Designing a minibinder against a MarR family regulator

The target was a MarR family winged helix-turn-helix transcriptional regulator from an unclassified member of the Sorangiineae, and the sequence used may be only one domain of the protein. The site was a surface built mostly from helices, with some adjoining loop residues.

Target sequence: MSKDVKHPRKDLVAAVAASWKERFPEWDVSGLTLSMRLGHIAREQLARYEEMMERYGLGPSGFPALAIVASAGEGGLTPSQLMDQMNCPSGTVTHRLNLMERAGLIRREVDASDRRSLRIHITAFGLERLHACADEYFTLVREPFAKLTRAEREMLDSLLRKAGGGLLASDGRSRKG

Starting binder, 77 residues: MSKTERRIERLEKKIEKQYKKVEKKVKKLQKMIKNGADPDEILFLSIEIRHQIDQFFEFQQQLGQAEFQLEKEEKAQ

In silico complex, binder last:
């Protein structure tokens, strides 16, 4: 049996924690190690997400923008509706729409019911790109947890929910939800 | 009302509006799943919901920063 691979020295988070525990033995440093590990995973995921978005030519907001257009279905949506759902300034939405249209991901058509309005529709090419991007995104979100069992992932989710108070946990408090 | 207090009020309104948006979209997703909607429609709406939850967290962070700034301003008077 091999016993030569378990070296704490390669785990920099563990090394920091050990040094702190030696210097301040009365302090609970588990919060420090957890914070460092969560920060590492989040930064890795963000970096990979940004790299993926660049490869698809979408930028940081292009992926959700295209998904919103796709979700509108056959009727499409107006630029004002997209702006509201993106919570973006109008100039940003206009620029994004121009880029996506030039890339062939969306098209704009005169609204049959109001000829002064345009409606935004996803193209067949846009739908194909969105689907491919979504498939890669699904793989990306699984990678950090691939070595965990299902039970371990469920426990981690439960513990993170407890620590974070849930997504929309606060009610009744005016100052701090 | 101070500039910081006006920002806090605007952020509180944004947070409430965003919560209602997310809630409405989640209810729509639940209905689509029950009715056997196209898996692609479910996927794309799920991506949109993720984005809207991220925005909700961003507004909460901004509110916390503004509240901290207001406390500093009130102690400095």
């Amino acid at each position: 049996m091999s016993k030569d691979v378990k070296h704490p020295r390669k785990d920099l988070v563990a090394a920091v924690a050990a040094s702190w525990k030696e210097r301040f033995p009365e302090w609970d440093v588990s919060g420090l190690t957890l914070s460092m590990r969560l920060g590492h995973i989040a930064r890795e995921q963000l970096a990979r997400y940004e790299e993926m978005m660049e490869r698809y030519g979408l930028g940081p907001s292009g992926f959700p923008a295209l998904a919103i257009v796709a979700s509108a279905g056959e009727g499409g949506l107006t630029p004002s509706q997209l702006m509201d759902q993106m919570n973006c300034p109008s100039g940003t939405v206009t620029h994004r729409l121009n880029l996506m249209e030039r890339a062939g991901l969306i098209r704009r058509e005169v609204d049959a019911s109001d000829r002064r309005s345009l409606r935004i529709h996803i193209t067949a090419f846009g739908l194909e790109r969105l689907h491919a991007c979504a498939d890669e995104y699904f793989t990306l979100v699984r990678e950090p947890f691939a070595k965990l069992t299902r039970a371990e992932r469920e426990m981690l989710d439960s513990l993170l929910r407890k620590a974070g108070g849930g997504l929309l946990a606060s009610d009744g408090r005016s100052r701090k939800g | 009302m101070s500039k910081t207090e006006r920002r806090i009020e605007r952020l509180e309104k944004k947070i409430e509006k965003q919560y209602k948006k997310v809630e409405k979209k989640v209810k729509k997703l639940q209905k689509m799943i029950k009715n056997g909607a196209d898996p692609d429609e479910i996927l794309f709406l799920s991506i949109e919901i993720r984005h809207q939850i991220d925005q909700f967290f961003e507004f909460q962070q901004q509110l916390g920063q503004a509240e901290f700034q207001l406390e500093k301003e009130e102690k400095a008077q």

Every structure here was computed, and each verdict on binding came from those models rather than from measurement. The starting design had no reliable modelled position on the target. Each variant was made from the incumbent, the best design up to that point, and compared with it. All mutations were in the binder.

Phe44Ile/His51Phe, both in helix 2, gave stronger predicted binding and became the incumbent. The binder now had a defined placement, with Ile44 against the target's Ala67, Ala70, Leu130 and His131, and Phe51 against its Pro64, Ile68 and Met86. Both patches were largely nonpolar and plausibly suited hydrophobic side chains, but neither mutation was tested without the other.

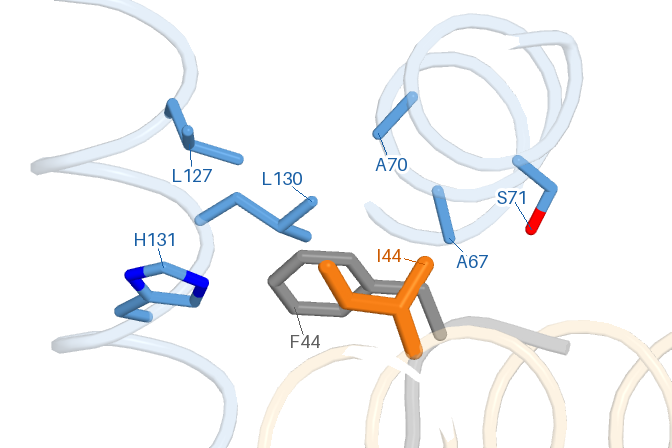
Phe44Ile near the target's Ala67, Ala70, Leu130 and His131, with the old side chain in gray, the new one in orange and target residues in blue. Each close-up shows one of several predicted models, with close polar atoms joined by dashes; a bond that most other predictions lack is treated as absent in the text.

Ile15Val left predicted binding about the same, and the incumbent stayed. Neither side chain at this helix 1 position made lasting contact with the target, which probably explains why removing a methyl group mattered little.

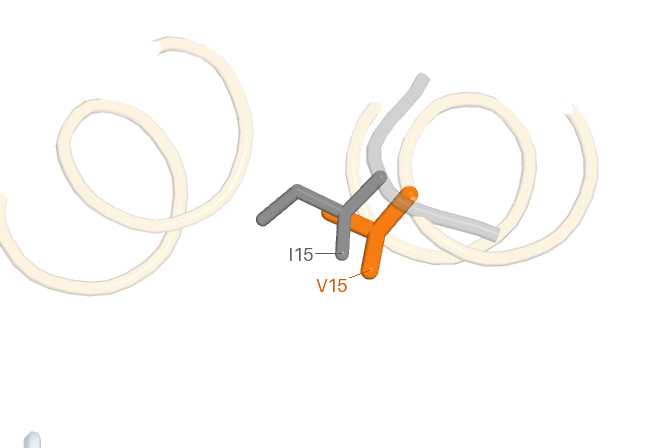
Ile15Val, with no target residue close enough to be drawn.

With Glu16Ala/Gln55Val, predicted binding was weaker and the pair was dropped. Position 16 in helix 1 was off the interface before and after. In helix 2, Gln55 had hydrogen-bonded to the target's Asn87, which valine could only rest against. The binder's Gln18 and Lys21 also lost their bonds to Asn87, while its Phe51 traded the target's Ile68 for Phe63. Disruption around Asn87 was the likely cause, although an effect of Glu16Ala could not be excluded.

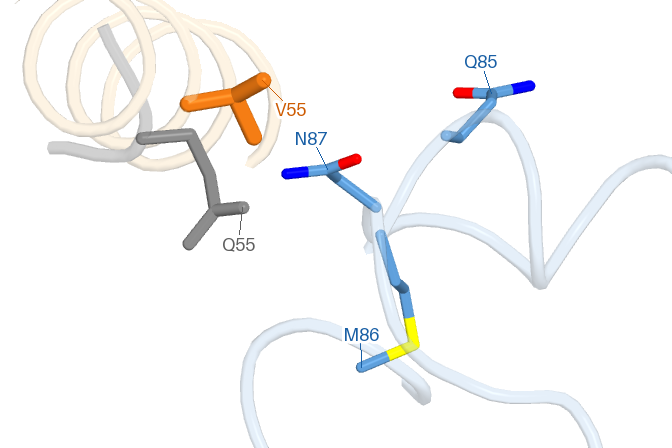
Gln55Val beside the target's Gln85, Met86 and Asn87.

Gln18Arg/Asp40Glu weakened predicted binding and was not kept. In helix 1, Gln18 had hydrogen-bonded to the target's Asn87, whereas arginine bonded to the backbone of Gln85. The binder's Lys21 and Gln55 let go of Asn87 too, though Lys21 gained a salt bridge to the target's Asp84. In helix 2, Glu40 still touched the target's His131 but brought its negative charge close to Asp135. Either the lost bonds or the repulsion could have been responsible.

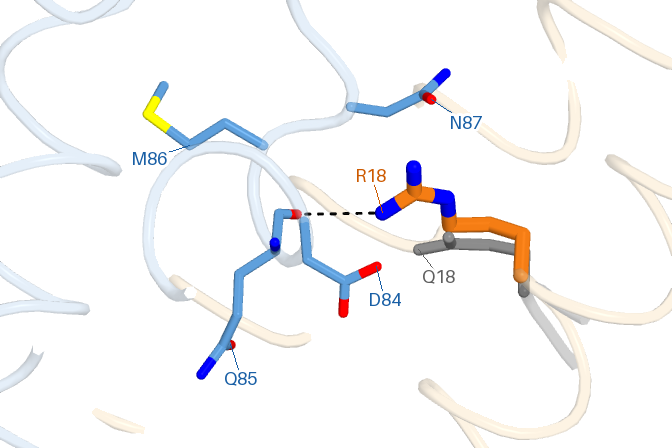
Gln18Arg with the target's Asp84, Gln85, Met86 and Asn87.

For Lys17Glu/Lys25Ser, both in helix 1, predicted binding was weaker, so the incumbent stood. Lys17 had formed a salt bridge with the target's Asp84 and Lys25 a hydrogen bond with its Gln85, and neither replacement held a contact. Glutamate presumably had the wrong charge, and serine too little reach. Bonds from the binder's Lys21 to Asn87 and from its Gln52 to the Gln85 backbone also vanished, while its Gln55 gained one to the backbone of the target's Met86.

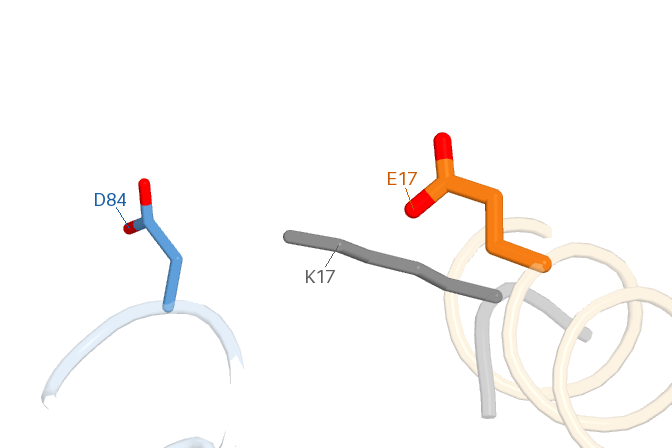
Lys17Glu and the target's Asp84.

Asp40Glu alone made no appreciable difference to predicted binding and was not adopted. Both acids lay against the target's His131, and this time no close approach to Asp135 appeared. That pointed to Gln18Arg, alone or in combination, as the problem in the earlier pair.

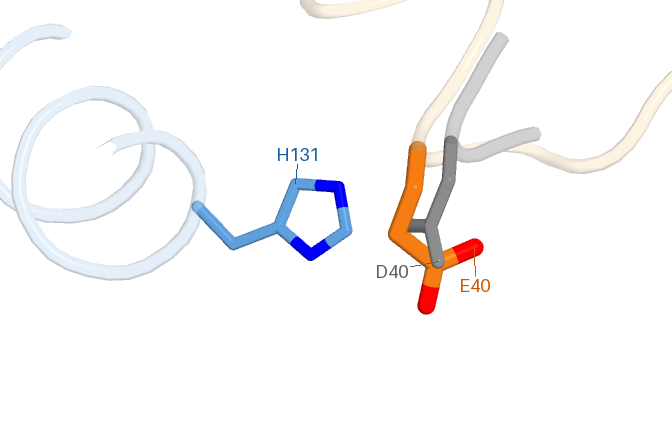
Asp40Glu next to the target's His131.

Asp40Tyr strengthened predicted binding and became the incumbent. Aspartate had touched only His131 on the target, whereas tyrosine lay against both His131 and Asp135 and hydrogen-bonded to the latter. Swapping an acid for a long hydrogen-bond donor apparently suited this acidic neighbor, even though the binder's Ile44 lost contact with His131.

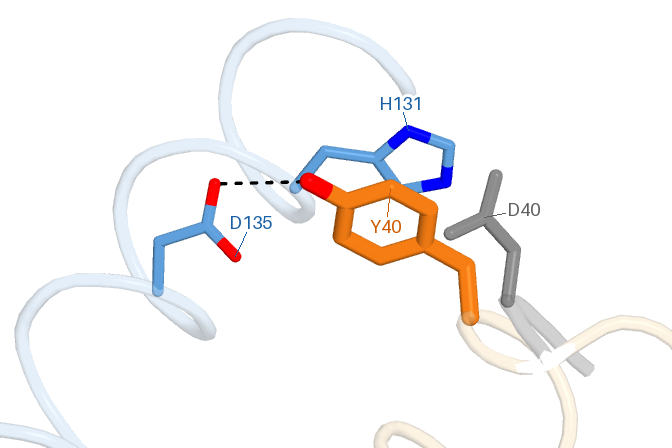
Asp40Tyr with the target's His131 and Asp135.

After Tyr40Arg, predicted binding was essentially unchanged, and tyrosine was retained. Arginine lay against the target's His131, hydrogen-bonded to it, and replaced tyrosine's bond to Asp135 with a salt bridge. A polar link to Asp135 therefore seemed to matter more than whether the side chain was aromatic or charged.

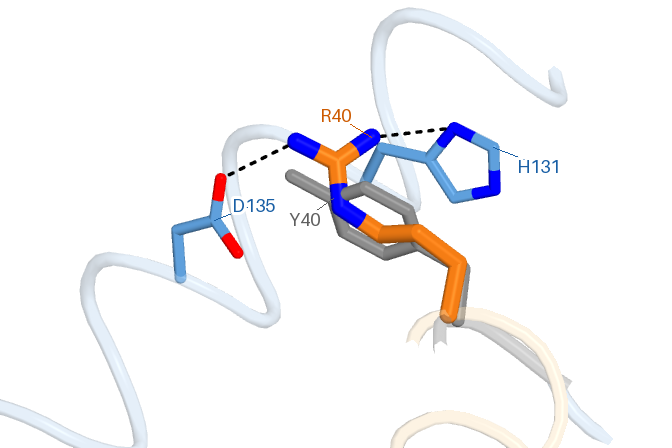
Tyr40Arg with the target's His131 and Asp135.

Leu43Lys/Ile53Ala, both in helix 2, produced stronger predicted binding and was carried forward. Lys43 kept leucine's contact with the target's Phe138 and added a salt bridge to Asp135, a natural fit for a hydrocarbon stem with a charged tip. Ala53 touched the target's Leu168, as isoleucine had. Elsewhere, the binder's Lys21, Glu48 and Gln55 gained contacts with the target's Asp84, Ala67 and Met86 backbone, respectively. The Lys43 bridge was a plausible contributor, but its share was not isolated.

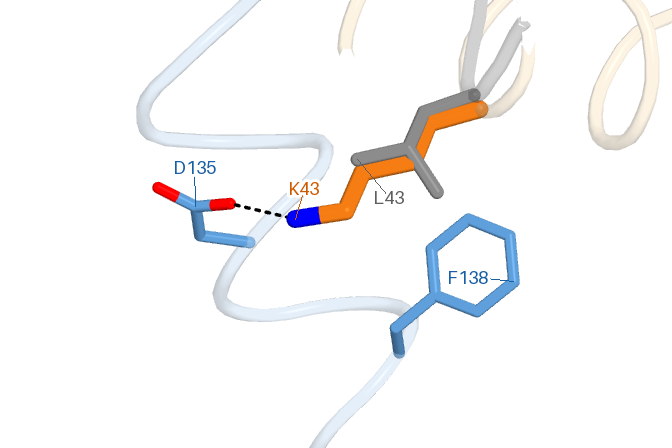
Leu43Lys beside the target's Asp135 and Phe138.

Glu67Arg, late in helix 2, left predicted binding about level and was set aside. Glutamate had only grazed the target's Arg173, and arginine found no lasting partner. The binder's Lys21 lost its bond to the target's Asn87 without evident cost. Position 67 appeared too peripheral for a charge reversal to count.

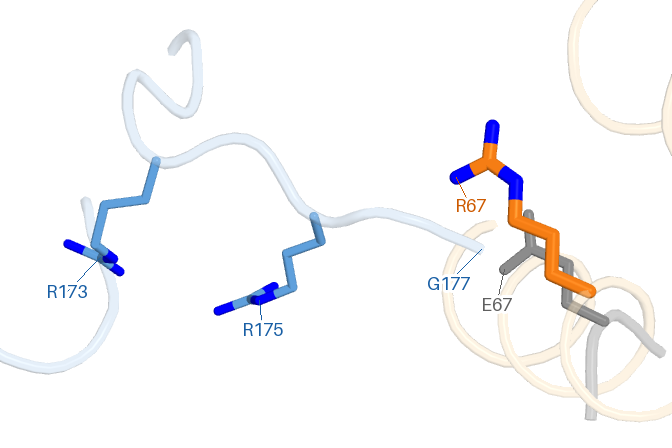
Glu67Arg near the target's Arg173, Arg175 and Gly177.

Predicted binding was weaker with Tyr40Ile, which was discarded. Isoleucine still touched the target's His131 but lost tyrosine's packing and hydrogen bond with Asp135, and the binder's Val22 left the target's Leu168. This fitted the other results at position 40, where the favored side chains were those that bonded to Asp135.

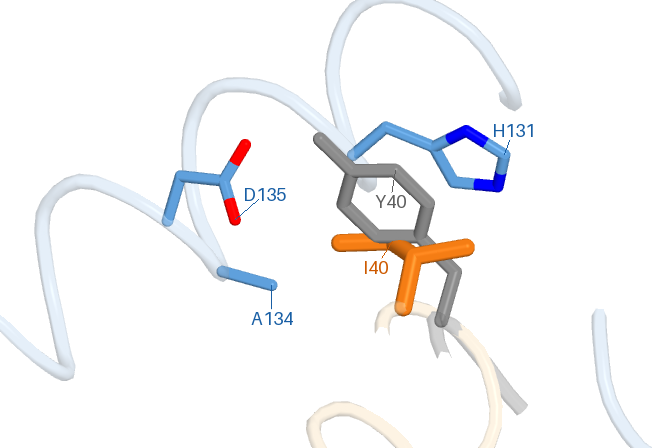
Tyr40Ile with the target's His131, Ala134 and Asp135.

Phe51Leu gave weaker predicted binding, so phenylalanine stayed. Leucine preserved the contact with the target's Pro64 and added Phe63, but hydrogen bonds from the binder's Glu48 to Ser71 and from its Gln52 to Gln85 disappeared. A flat ring against the proline may have seated helix 2 better than a branched chain did.

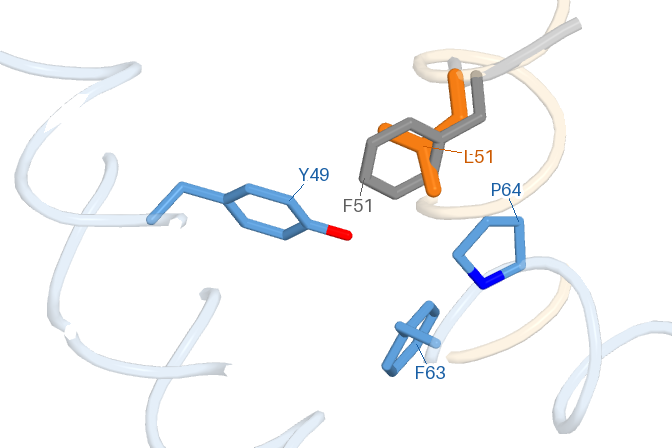
Phe51Leu among the target's Tyr49, Phe63 and Pro64.

Phe51Tyr/Phe57Ser, both in helix 2, had little effect on predicted binding and did not replace the incumbent. Tyr51 kept a ring on the target's Pro64, touched Met86 and hydrogen-bonded to its backbone. Phe57 had covered the target's Leu167 and Leu168, whereas serine just brushed Leu167. The binder's Glu67 gained contact with the target's Arg175, but its Lys21, Gln52 and Gln55 lost polar links to Asp84, Gln85 and Met86. Gains and losses may have cancelled, so neither mutation was shown to be neutral alone.

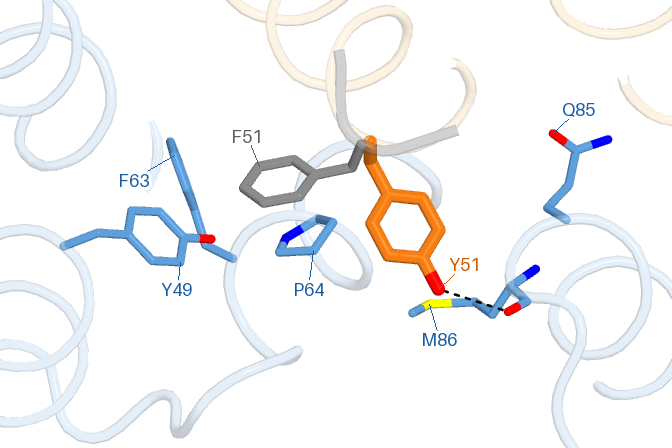
Phe51Tyr with the target's Phe63, Pro64, Gln85 and Met86.

Under Phe51Met/Phe56Met, predicted binding was weaker and the incumbent remained. Met51 touched the target's Tyr49 and Phe63 as well as Pro64, but Met56, also in helix 2, lost phenylalanine's hold on Leu168. The binder's Tyr19 and Val22 came away from that leucine too, and its Lys21 lost the bridge to the target's Asp84. Flexible methionine may have been a poor substitute for either ring.

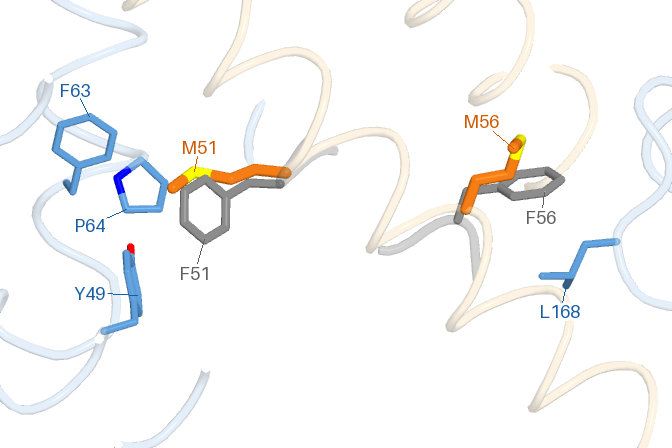
Phe51Met/Phe56Met with the target's Tyr49, Phe63, Pro64 and Leu168.

Glu48Ile, in helix 2, made predicted binding stronger and was kept. Glutamate had lain against the target's Ala67 and Ile68 while hydrogen-bonding to Ser71. Isoleucine kept the packing without that bond, and the binder's Lys21 lost its bond to the target's Asn87. Removing a charge from a nonpolar patch probably outweighed these losses.

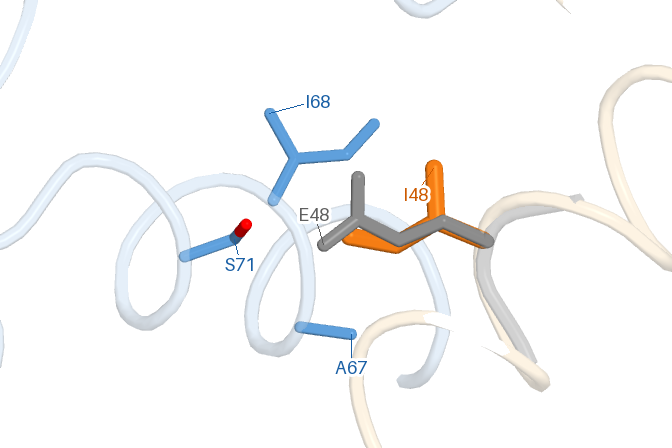
Glu48Ile beside the target's Ala67, Ile68 and Ser71.

The best design overall was this last incumbent, Asp40Tyr/Leu43Lys/Phe44Ile/Glu48Ile/His51Phe/Ile53Ala. Its predicted binding was far stronger than that of the start, and its interface was modelled with confidence.

Final sequence: MSKTERRIERLEKKIEKQYKKVEKKVKKLQKMIKNGADPYEIKILSIIIRFQADQFFEFQQQLGQAEFQLEKEEKAQ

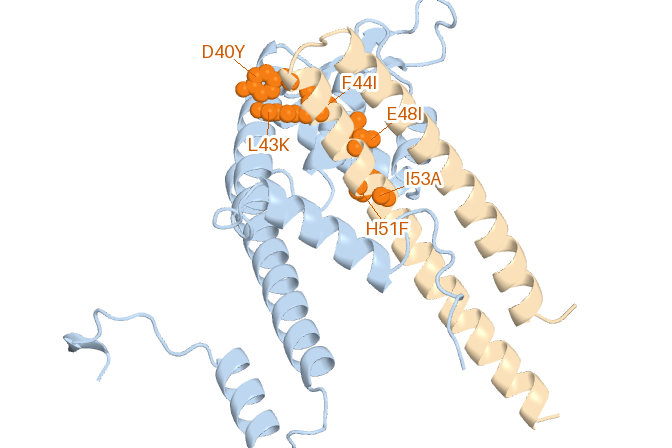
The whole final complex, with the target in pale blue, the binder in pale orange and side chains that differ from the start as orange spheres.

The predictions favored a hydrophobic center on helix 2, with isoleucines at binder positions 44 and 48 over the target's Ala67, Ile68 and Leu130, and an aromatic ring at 51 on Pro64. The binder's Ile47, never varied, lay against the target's Phe63, Ala134, Tyr137 and Phe138, while its Tyr19, Phe56 and Phe57 covered the Leu167 and Leu168 patch.

Around that center, the models favored long donors facing the target's Asp135: tyrosine or arginine at 40 and, probably, lysine at 43. The binder's Lys17, Gln18, Lys21, Lys25, Gln52 and Gln55 supplied polar partners for the target's stretch from Asp84 to Asn87. On these predictions, the things to avoid were an acid or isoleucine at 40, an acid at 48, a non-aromatic side chain at 51, and changes that stripped polar contacts from that stretch.